Biochemist: What is the target, and where does the antibody sit?

Structural biologist: It is the small subunit of exodeoxyribonuclease 7 from a Dehalococcoidia bacterium. The site is mostly helical, mixing acidic and hydrophobic side chains with some basic ones. Every structure and outcome here is a computational prediction, not an assay result.

Biochemist: The target sequence is: MQEESKTDDEFKDLTFEQALEQLEETVRAMEAGELSLQETTALFERGMRLANYCGDVLSKAELKITQIQTAYGESPEPADAEPF

The starting Fv is: VH: DVQLQESGPSLVKPSQTLSLTCSVTGDSITNGDWSWIRKFPGNRLEYMGFVDDKGDPDYNPSLKSRISITRDTSKNQYYLDLNSVTTEDTATYYCANGSLKYWGQGTLVTVSA VL: DIVLTQSPATLSVTPGNSVSLSCRASQSVYSFLHWYQQKSHESPRLLIKYANIRLSGIPSRFSGSGSGTDFTLSINSVETEDFGMYFCQQDLLPPWTFGGGTKLEIK

Co-folded model of the target and the binder:
Amino acid sequence: MQEESKTDDEFKDLTFEQALEQLEETVRAMEAGELSLQETTALFERGMRLANYCGDVLSKAELKITQIQTAYGESPEPADAEPF
Amino acid sequence: DVQLQESGPSLVKPSQTLSLTCSVTGDSITNGDWSWIRKFPGNRLEYMGFVDDKGDPDYNPSLKSRISITRDTSKNQYYLDLNSVTTEDTATYYCANGSLKYWGQGTLVTVSA
Amino acid sequence: DIVLTQSPATLSVTPGNSVSLSCRASQSVYSFLHWYQQKSHESPRLLIKYANIRLSGIPSRFSGSGSGTDFTLSINSVETEDFGMYFCQQDLLPPWTFGGGTKLEIK
Repeated sequence: MQEESKTDDEFKDLTFEQALEQLEETVRAMEAGELSLQETTALFERGMRLANYCGDVLSKAELKITQIQTAYGESPEPADAEPF
Repeated sequence: DVQLQESGPSLVKPSQTLSLTCSVTGDSITNGDWSWIRKFPGNRLEYMGFVDDKGDPDYNPSLKSRISITRDTSKNQYYLDLNSVTTEDTATYYCANGSLKYWGQGTLVTVSA
Repeated sequence: DIVLTQSPATLSVTPGNSVSLSCRASQSVYSFLHWYQQKSHESPRLLIKYANIRLSGIPSRFSGSGSGTDFTLSINSVETEDFGMYFCQQDLLPPWTFGGGTKLEIK
């Protein structure tokens, strides 16, 4: 299964923070007891797709920061503000 | 931006196969899952199944072996075949993307002798 | 199958008033519950994903809450264009299922 295609369609309406929240909810659900194998498999697959999506968003943000740094040379003080 | 459109017959006789086409524009059907949903008289919605980005289907067990969902990537279309229909299959049929955000306009299919 | 029970079946309201629509799942669906609006002769419109995430373009008078088995769609100050059917839908476990719907109508 190619997760990238499903990840783009399924989560593209979520902000990064919303996707992280859904990932945390998915992890908490997997940690709850009394799950069937079917439930565990569904949650694990969902969690992997969410993690991939979050990773892709972070990678794009890192590239953008590098492009900004390259365009302006060495920034004197990174603001520590989220570059998103 | 993604648009889906159902096409096919509006009247099918019992015991025949109901066949519908969904034409997709604004995205490739190789991106993500593509679904069929139907709405019965009385406003009950049923998720029928989907075809994934690799062309592999997944079906609602309630439709057992009567359903087939396939695709043609060269036409950017995917299809619903529902075999051995009865009057209980009368419904408005929708195609939709995998997240069920983009829906076609729906097509009413009546099964009647 | 996971059964979603919506109540009330019909809700009559005067425009300007606020309403809450209920969806109850037969087992926990965690946050994997979504809300749709369907007006006469239209396709369903996705309003809320994952219980409480309002999609872009959906008016702020719509909000969702709940987790597990009990979910609520709230509409503050109902407007005339809000009348129609509302459905909840779960995608935790196949087959994905919809609730029976709540009809929101003018009082």

Numbering runs sequentially along each chain, and residues without a VH or VL label are the target's. What does the first trial, VH K101D/Y102E with VL F32H/I53N, do?

Structural biologist: VH Lys101 forms a salt bridge with Asp13, VH Tyr102 grazes Lys12, VL Phe32 rests against Leu43 and Arg46, and VL Ile53 against Leu14 and Gln18. Predicted affinity is lower, with no reliable pose. Acids near Asp13 and lost hydrophobic contact could both hurt.

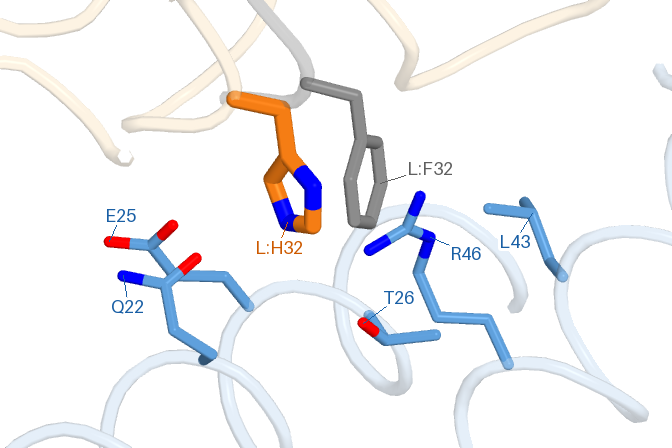
VL F32H near Leu43 and Arg46, with the old side chain gray, the new orange and target residues blue. Throughout, dashed lines are the polar contacts of just the one model drawn; a bond that most other predictions lack is treated as absent in the text.

Biochemist: And VH G32T/D53N with VL Y50R/D91S?

Structural biologist: Both VH residues skim Ser5 and Lys6. VL Tyr50 lies against Leu14 and Gln22, and VL Asp91 pairs with Arg46. The modelled interaction gets much weaker, and placement is uncertain. Losing the ring and salt bridge together may explain it.

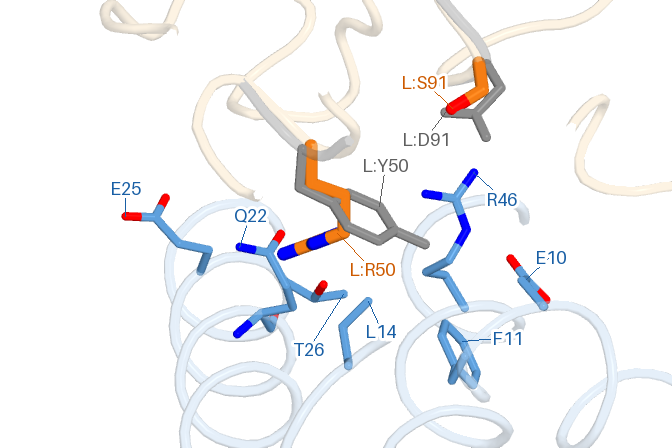
VL Y50R/D91S overlaid on the parent pose, near Leu14, Gln22 and Arg46.

Biochemist: What about VH D58V with VL I53V/L55V?

Structural biologist: VH Asp58 has no steady contact, VL Ile53 meets Leu14 and Gln18, and VL Leu55 brushes Asp13. This is a better predicted binder and becomes the parent sequence. VL Val53 contacts Asp13 and Leu14, and VL Tyr50 reaches Phe11, although VH Lys101 loses its salt bridge. Smaller side chains may let CDR-L2 settle closer.

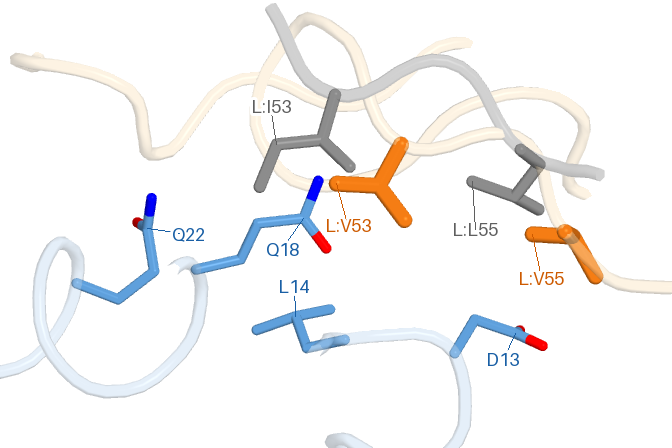
VL I53V/L55V beside Asp13, Leu14 and Gln18.

Biochemist: Next, VL D91I/W96Y?

Structural biologist: In CDR-L3, VL Asp91 holds Arg46 through a salt bridge and a backbone hydrogen bond, while VL Trp96 grazes it. Predicted affinity is higher, so both substitutions carry forward. VL Ile91 keeps the backbone bond, and VL Tyr50 gains a hydrogen bond to Glu10. Removing an acid that started out near Glu10 may outweigh the lost bridge.

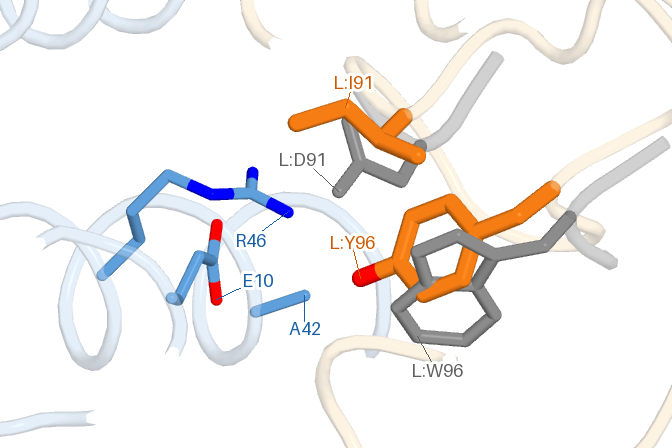
VL D91I/W96Y near Glu10, Ala42 and Arg46.

Biochemist: Then VH S99I with VL R54L/I91D/P94I?

Structural biologist: VH Ser99 hydrogen-bonds to Asp9. VL Arg54 skims Asp13, VL Ile91 bonds to Arg46, and VL Pro94 rests on Ala42. The result is a far poorer predicted binder. The Arg46 salt bridge returns, but VH Ile99 cannot replace the hydroxyl's bond, and CDR-L1 loses contacts with Glu25 and Arg28, suggesting a shifted fit.

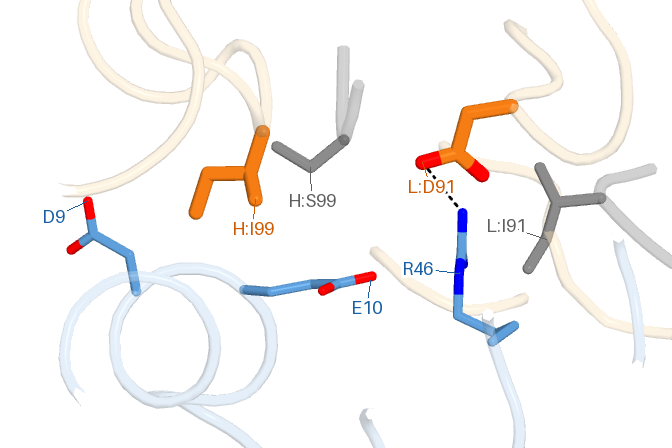
VH S99I and VL I91D near Asp9, Glu10 and Arg46.

Biochemist: How about VH Y59D with VL Y50I/I91Y/L93G?

Structural biologist: VH Tyr59 brushes Gln38. VL Tyr50 spans Glu10, Phe11, Leu14 and Gln22, VL Ile91 bonds to Arg46, and VL Leu93 covers Leu35, Glu39 and Leu43. Predicted affinity is much lower, without a dependable pose. Stripping contact from both VL loops is a plausible cause.

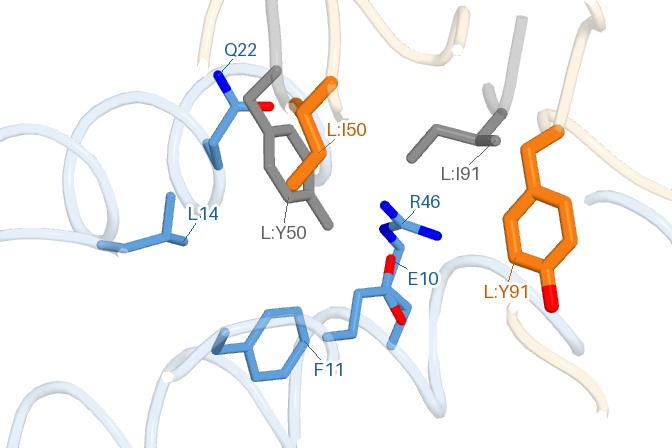
VL Y50I/I91Y near Glu10, Leu14 and Arg46.

Biochemist: And VH D52N with VL Y30Q/R54N/Y96E?

Structural biologist: VH Asp52 sits near the like-charged Glu45, and VL Tyr30 lies across Glu25, Arg28 and Ala29. VL Arg54 grazes Asp13, and VL Tyr96 Ala42 and Arg46. The modelled interaction gets far weaker. VL Gln30 retains only Glu25, and VL Glu96 finds no partner. The ring's broad coverage is probably missed.

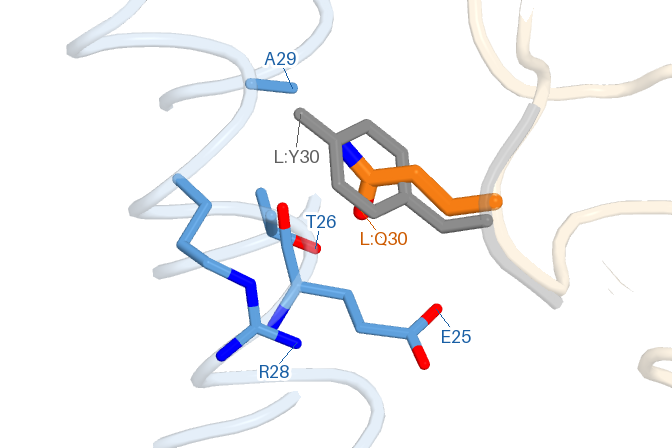
VL Y30Q beside Glu25, Arg28 and Ala29.

Biochemist: What of VH D33E with VL S31R/L92R/Y96K?

Structural biologist: VH Asp33 has no steady partner here. VL Ser31 hydrogen-bonds to Gln22 and Glu25, while VL Leu92 and VL Tyr96 lightly touch Arg46 and nearby residues. It is a much poorer predicted binder, with no clear placement. New positive charges may repel Arg46.

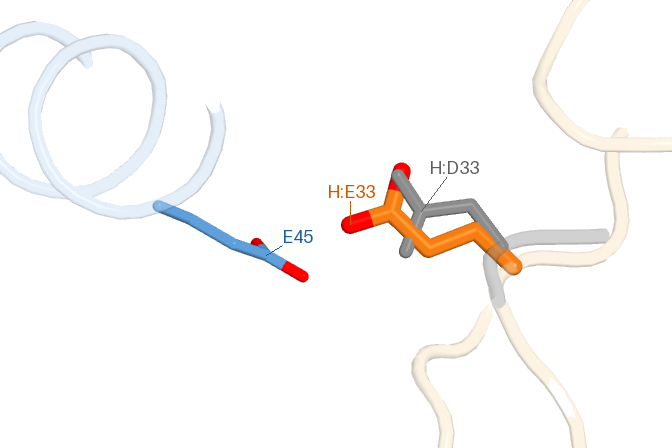
VH D33E overlaid on the parent pose, with Glu45.

Biochemist: Now VH S99A with VL V53I/V55L/I91D?

Structural biologist: VH Ser99 bonds to Asp9, VL Val53 meets Asp13 and Leu14, VL Val55 skims Asp13, and VL Ile91 bonds to Arg46. Predicted affinity is lower. VH Ala99 loses contact, and although the Arg46 bridge reappears, VL Tyr50 releases Glu10. That fits the idea that an acid at VL 91 is unwelcome.

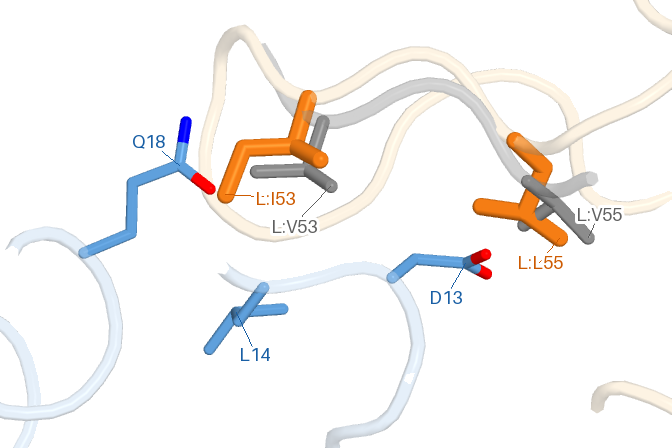
VL V53I/V55L near Asp13, Leu14 and Gln18.

Biochemist: What happens with VH P57Y/Y59G/S99G?

Structural biologist: VH Pro57 has no lasting contact, VH Tyr59 brushes Gln38, and VH Ser99 engages Asp9 and Glu10. Predicted affinity is about the same, and the parent sequence stays. VH Gly99 loses those contacts, while VH Val2 and VH Asp27 reach Lys6, perhaps compensating.

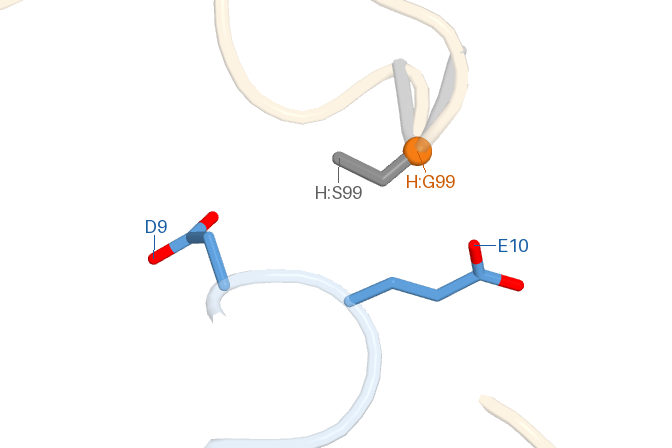
VH S99G beside Asp9 and Glu10.

Biochemist: And VH D52H with VL F32K/N52L?

Structural biologist: VH Asp52 is near Glu45, VL Phe32 now lies against Gln22, Glu25 and Thr26, and VL Asn52 grazes Gln18. The modelled interaction gets much weaker, leaving the pose unresolved. Lysine may be a poor stand-in for a flat ring against this helix.

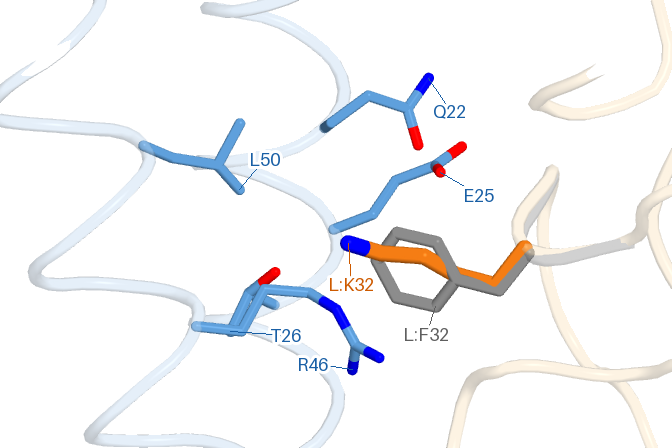
VL F32K overlaid on the parent pose, near Gln22, Glu25 and Thr26.

Biochemist: How does VH D33Q/S99H with VL P94Y fare?

Structural biologist: VH Asp33 lacks a steady contact, VH Ser99 bonds to Asp9, and VL Pro94 touches Ala42. The modelled interaction is essentially unchanged, so nothing is kept. VH His99 preserves the Asp9 bond, which may explain the tolerance, and VL Tyr94 only skims Glu39.

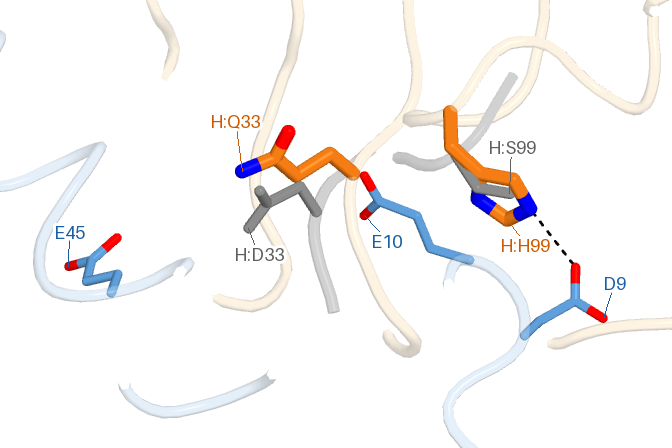
VH S99H/D33Q with Asp9, Glu10 and Glu45.

Biochemist: Then VH Y102S with VL F32I/L93Y?

Structural biologist: VH Tyr102 brushes Asp9, VL Phe32 covers Gln22, Glu25 and Thr26, and VL Leu93 meets Leu35, Glu39 and Leu43. Predicted affinity is far lower, with no trustworthy pose. Shape may matter here, since hydrophobic replacements in VL are not enough.

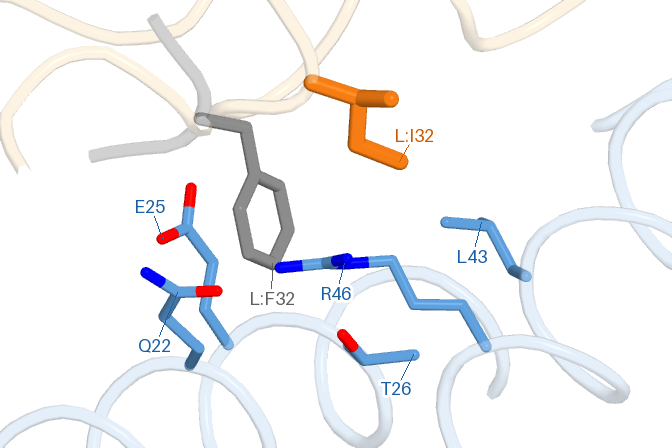
VL F32I near Gln22, Glu25 and Thr26.

Biochemist: What about VH G32D/K101I with VL P94I/P95I?

Structural biologist: VH Gly32 and VL Pro95 have no steady contacts, VH Lys101 grazes Asp9, and VL Pro94 rests on Ala42. The modelled interaction gets stronger, making this the parent sequence. VH Asp32 meets Lys6, VH Ile101 lies against Asp9, and VH Tyr102 hydrogen-bonds to it. VL Ile94 covers Gln38, Glu39 and Ala42, while VL Ile95 stays clear. Complementary charge and wider coverage may both contribute.

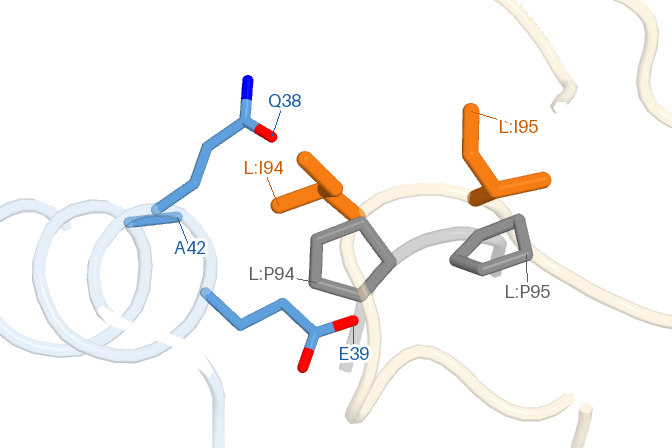
VL P94I/P95I near Gln38, Glu39 and Ala42.

Biochemist: And VH D32E with VL Y50I?

Structural biologist: VH Asp32 touches Lys6, and VL Tyr50 bonds to Glu10 while contacting Phe11, Leu14 and Gln22. This is a poorer predicted binder. VH Glu32 loses Lys6, VL Ile50 keeps only Leu14 and Gln22, and VL Ile91 releases Arg46. Isoleucine lacks tyrosine's reach and hydroxyl, though either substitution could be responsible.

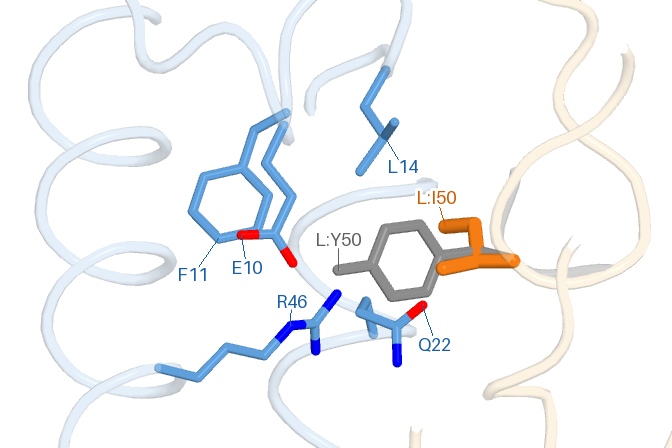
VL Y50I near Glu10, Phe11, Leu14 and Gln22.

Biochemist: Next, VL K49Y/N52I/I91Y/L93T?

Structural biologist: VL Lys49, a framework residue, bonds to the backbone of Asp9 and Glu10 and forms a salt bridge with Asp13. VL Asn52 has no steady contact, VL Ile91 holds Arg46, and VL Leu93 touches Glu39. Predicted affinity is much lower, and no convincing pose emerges. Tyrosine probably cannot replace that charged amine.

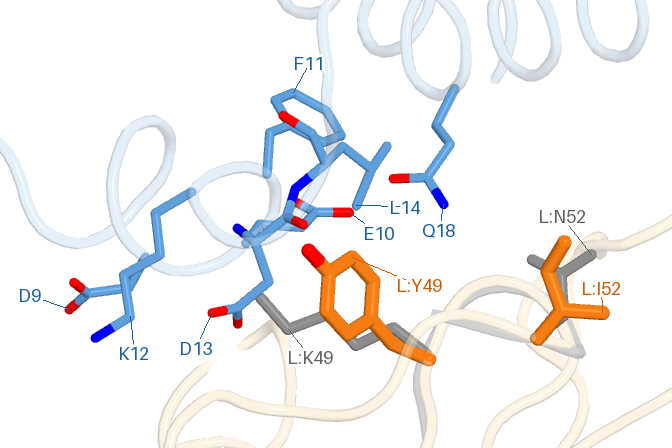
VL K49Y/N52I overlaid on the parent pose, near Asp9, Glu10 and Asp13.

Biochemist: How about VH D33E with VL Y50N/V53I/S56N?

Structural biologist: VH Asp33 now pairs with Lys6. VL Tyr50 stretches from Glu10 to Gln22, VL Val53 contacts Asp13, Leu14 and Gln18, and VL Ser56 bonds through its backbone to Asp13. The modelled interaction gets weaker. VL Asn56 keeps that bond, but VH Glu33 loses Lys6, VL Ile53 loses Asp13, and VL Asn50 reaches only Gln22. Side-chain length and shape seem to matter.

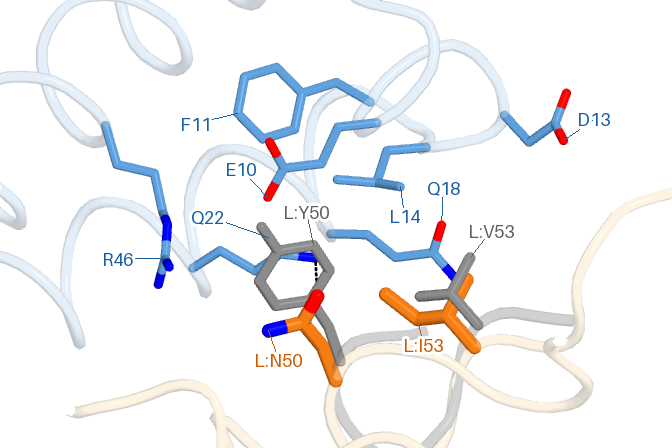
VL Y50N/V53I near Asp13, Leu14 and Gln22.

Biochemist: And VH G26P/Y102F with VL Y30R?

Structural biologist: VH Gly26 has no steady contact, VH Tyr102 bonds to Asp9, and VL Tyr30 covers Glu25, Arg28 and Ala29. It is a far poorer predicted binder, without a credible pose. Phenylalanine lacks the hydroxyl, arginine may repel Arg28, and proline could distort the backbone.

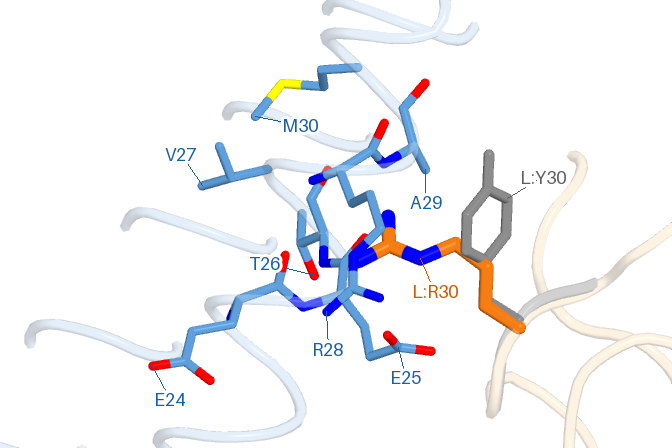
VL Y30R overlaid on the parent pose, near Glu25, Arg28 and Ala29.

Biochemist: Which design comes out best?

Structural biologist: The one carrying VH G32D/D58V/K101I and VL I53V/L55V/D91I/P94I/P95I/W96Y. Its predicted affinity is much higher than the starting design's, with a moderately confident interface.

Its sequence is: VH: DVQLQESGPSLVKPSQTLSLTCSVTGDSITNDDWSWIRKFPGNRLEYMGFVDDKGDPVYNPSLKSRISITRDTSKNQYYLDLNSVTTEDTATYYCANGSLIYWGQGTLVTVSA VL: DIVLTQSPATLSVTPGNSVSLSCRASQSVYSFLHWYQQKSHESPRLLIKYANVRVSGIPSRFSGSGSGTDFTLSINSVETEDFGMYFCQQILLIIYTFGGGTKLEIK

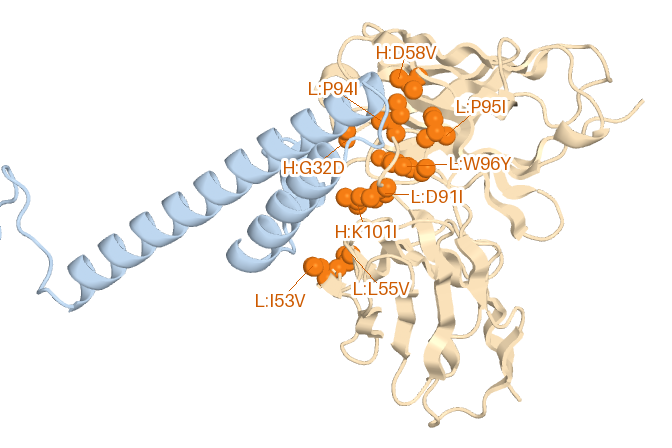
The final complex, target pale blue and binder pale orange, with substituted side chains as orange spheres.

Biochemist: So what does this target want?

Structural biologist: Substitutions came in groups, so individual roles are inferred. The predictions favor aromatic rings at VL 30 and 32 against the Glu25 helix, with VL Ser31 hydrogen-bonding alongside. Around Glu10, Asp13 and Leu14, they favor VL Lys49, VL Tyr50 and a compact VL Val53. CDR-L3 does best with aliphatic side chains at 91, 93 and 94, facing Arg46, Glu39 and Ala42. In VH, short acids at 32 and 33 suit Lys6, Ile101 and Tyr102 suit Asp9, and position 99 is more forgiving. They argue against removing those rings or VL Lys49, putting positive charge near Arg28 or Arg46, and restoring VL Asp91 just for its salt bridge.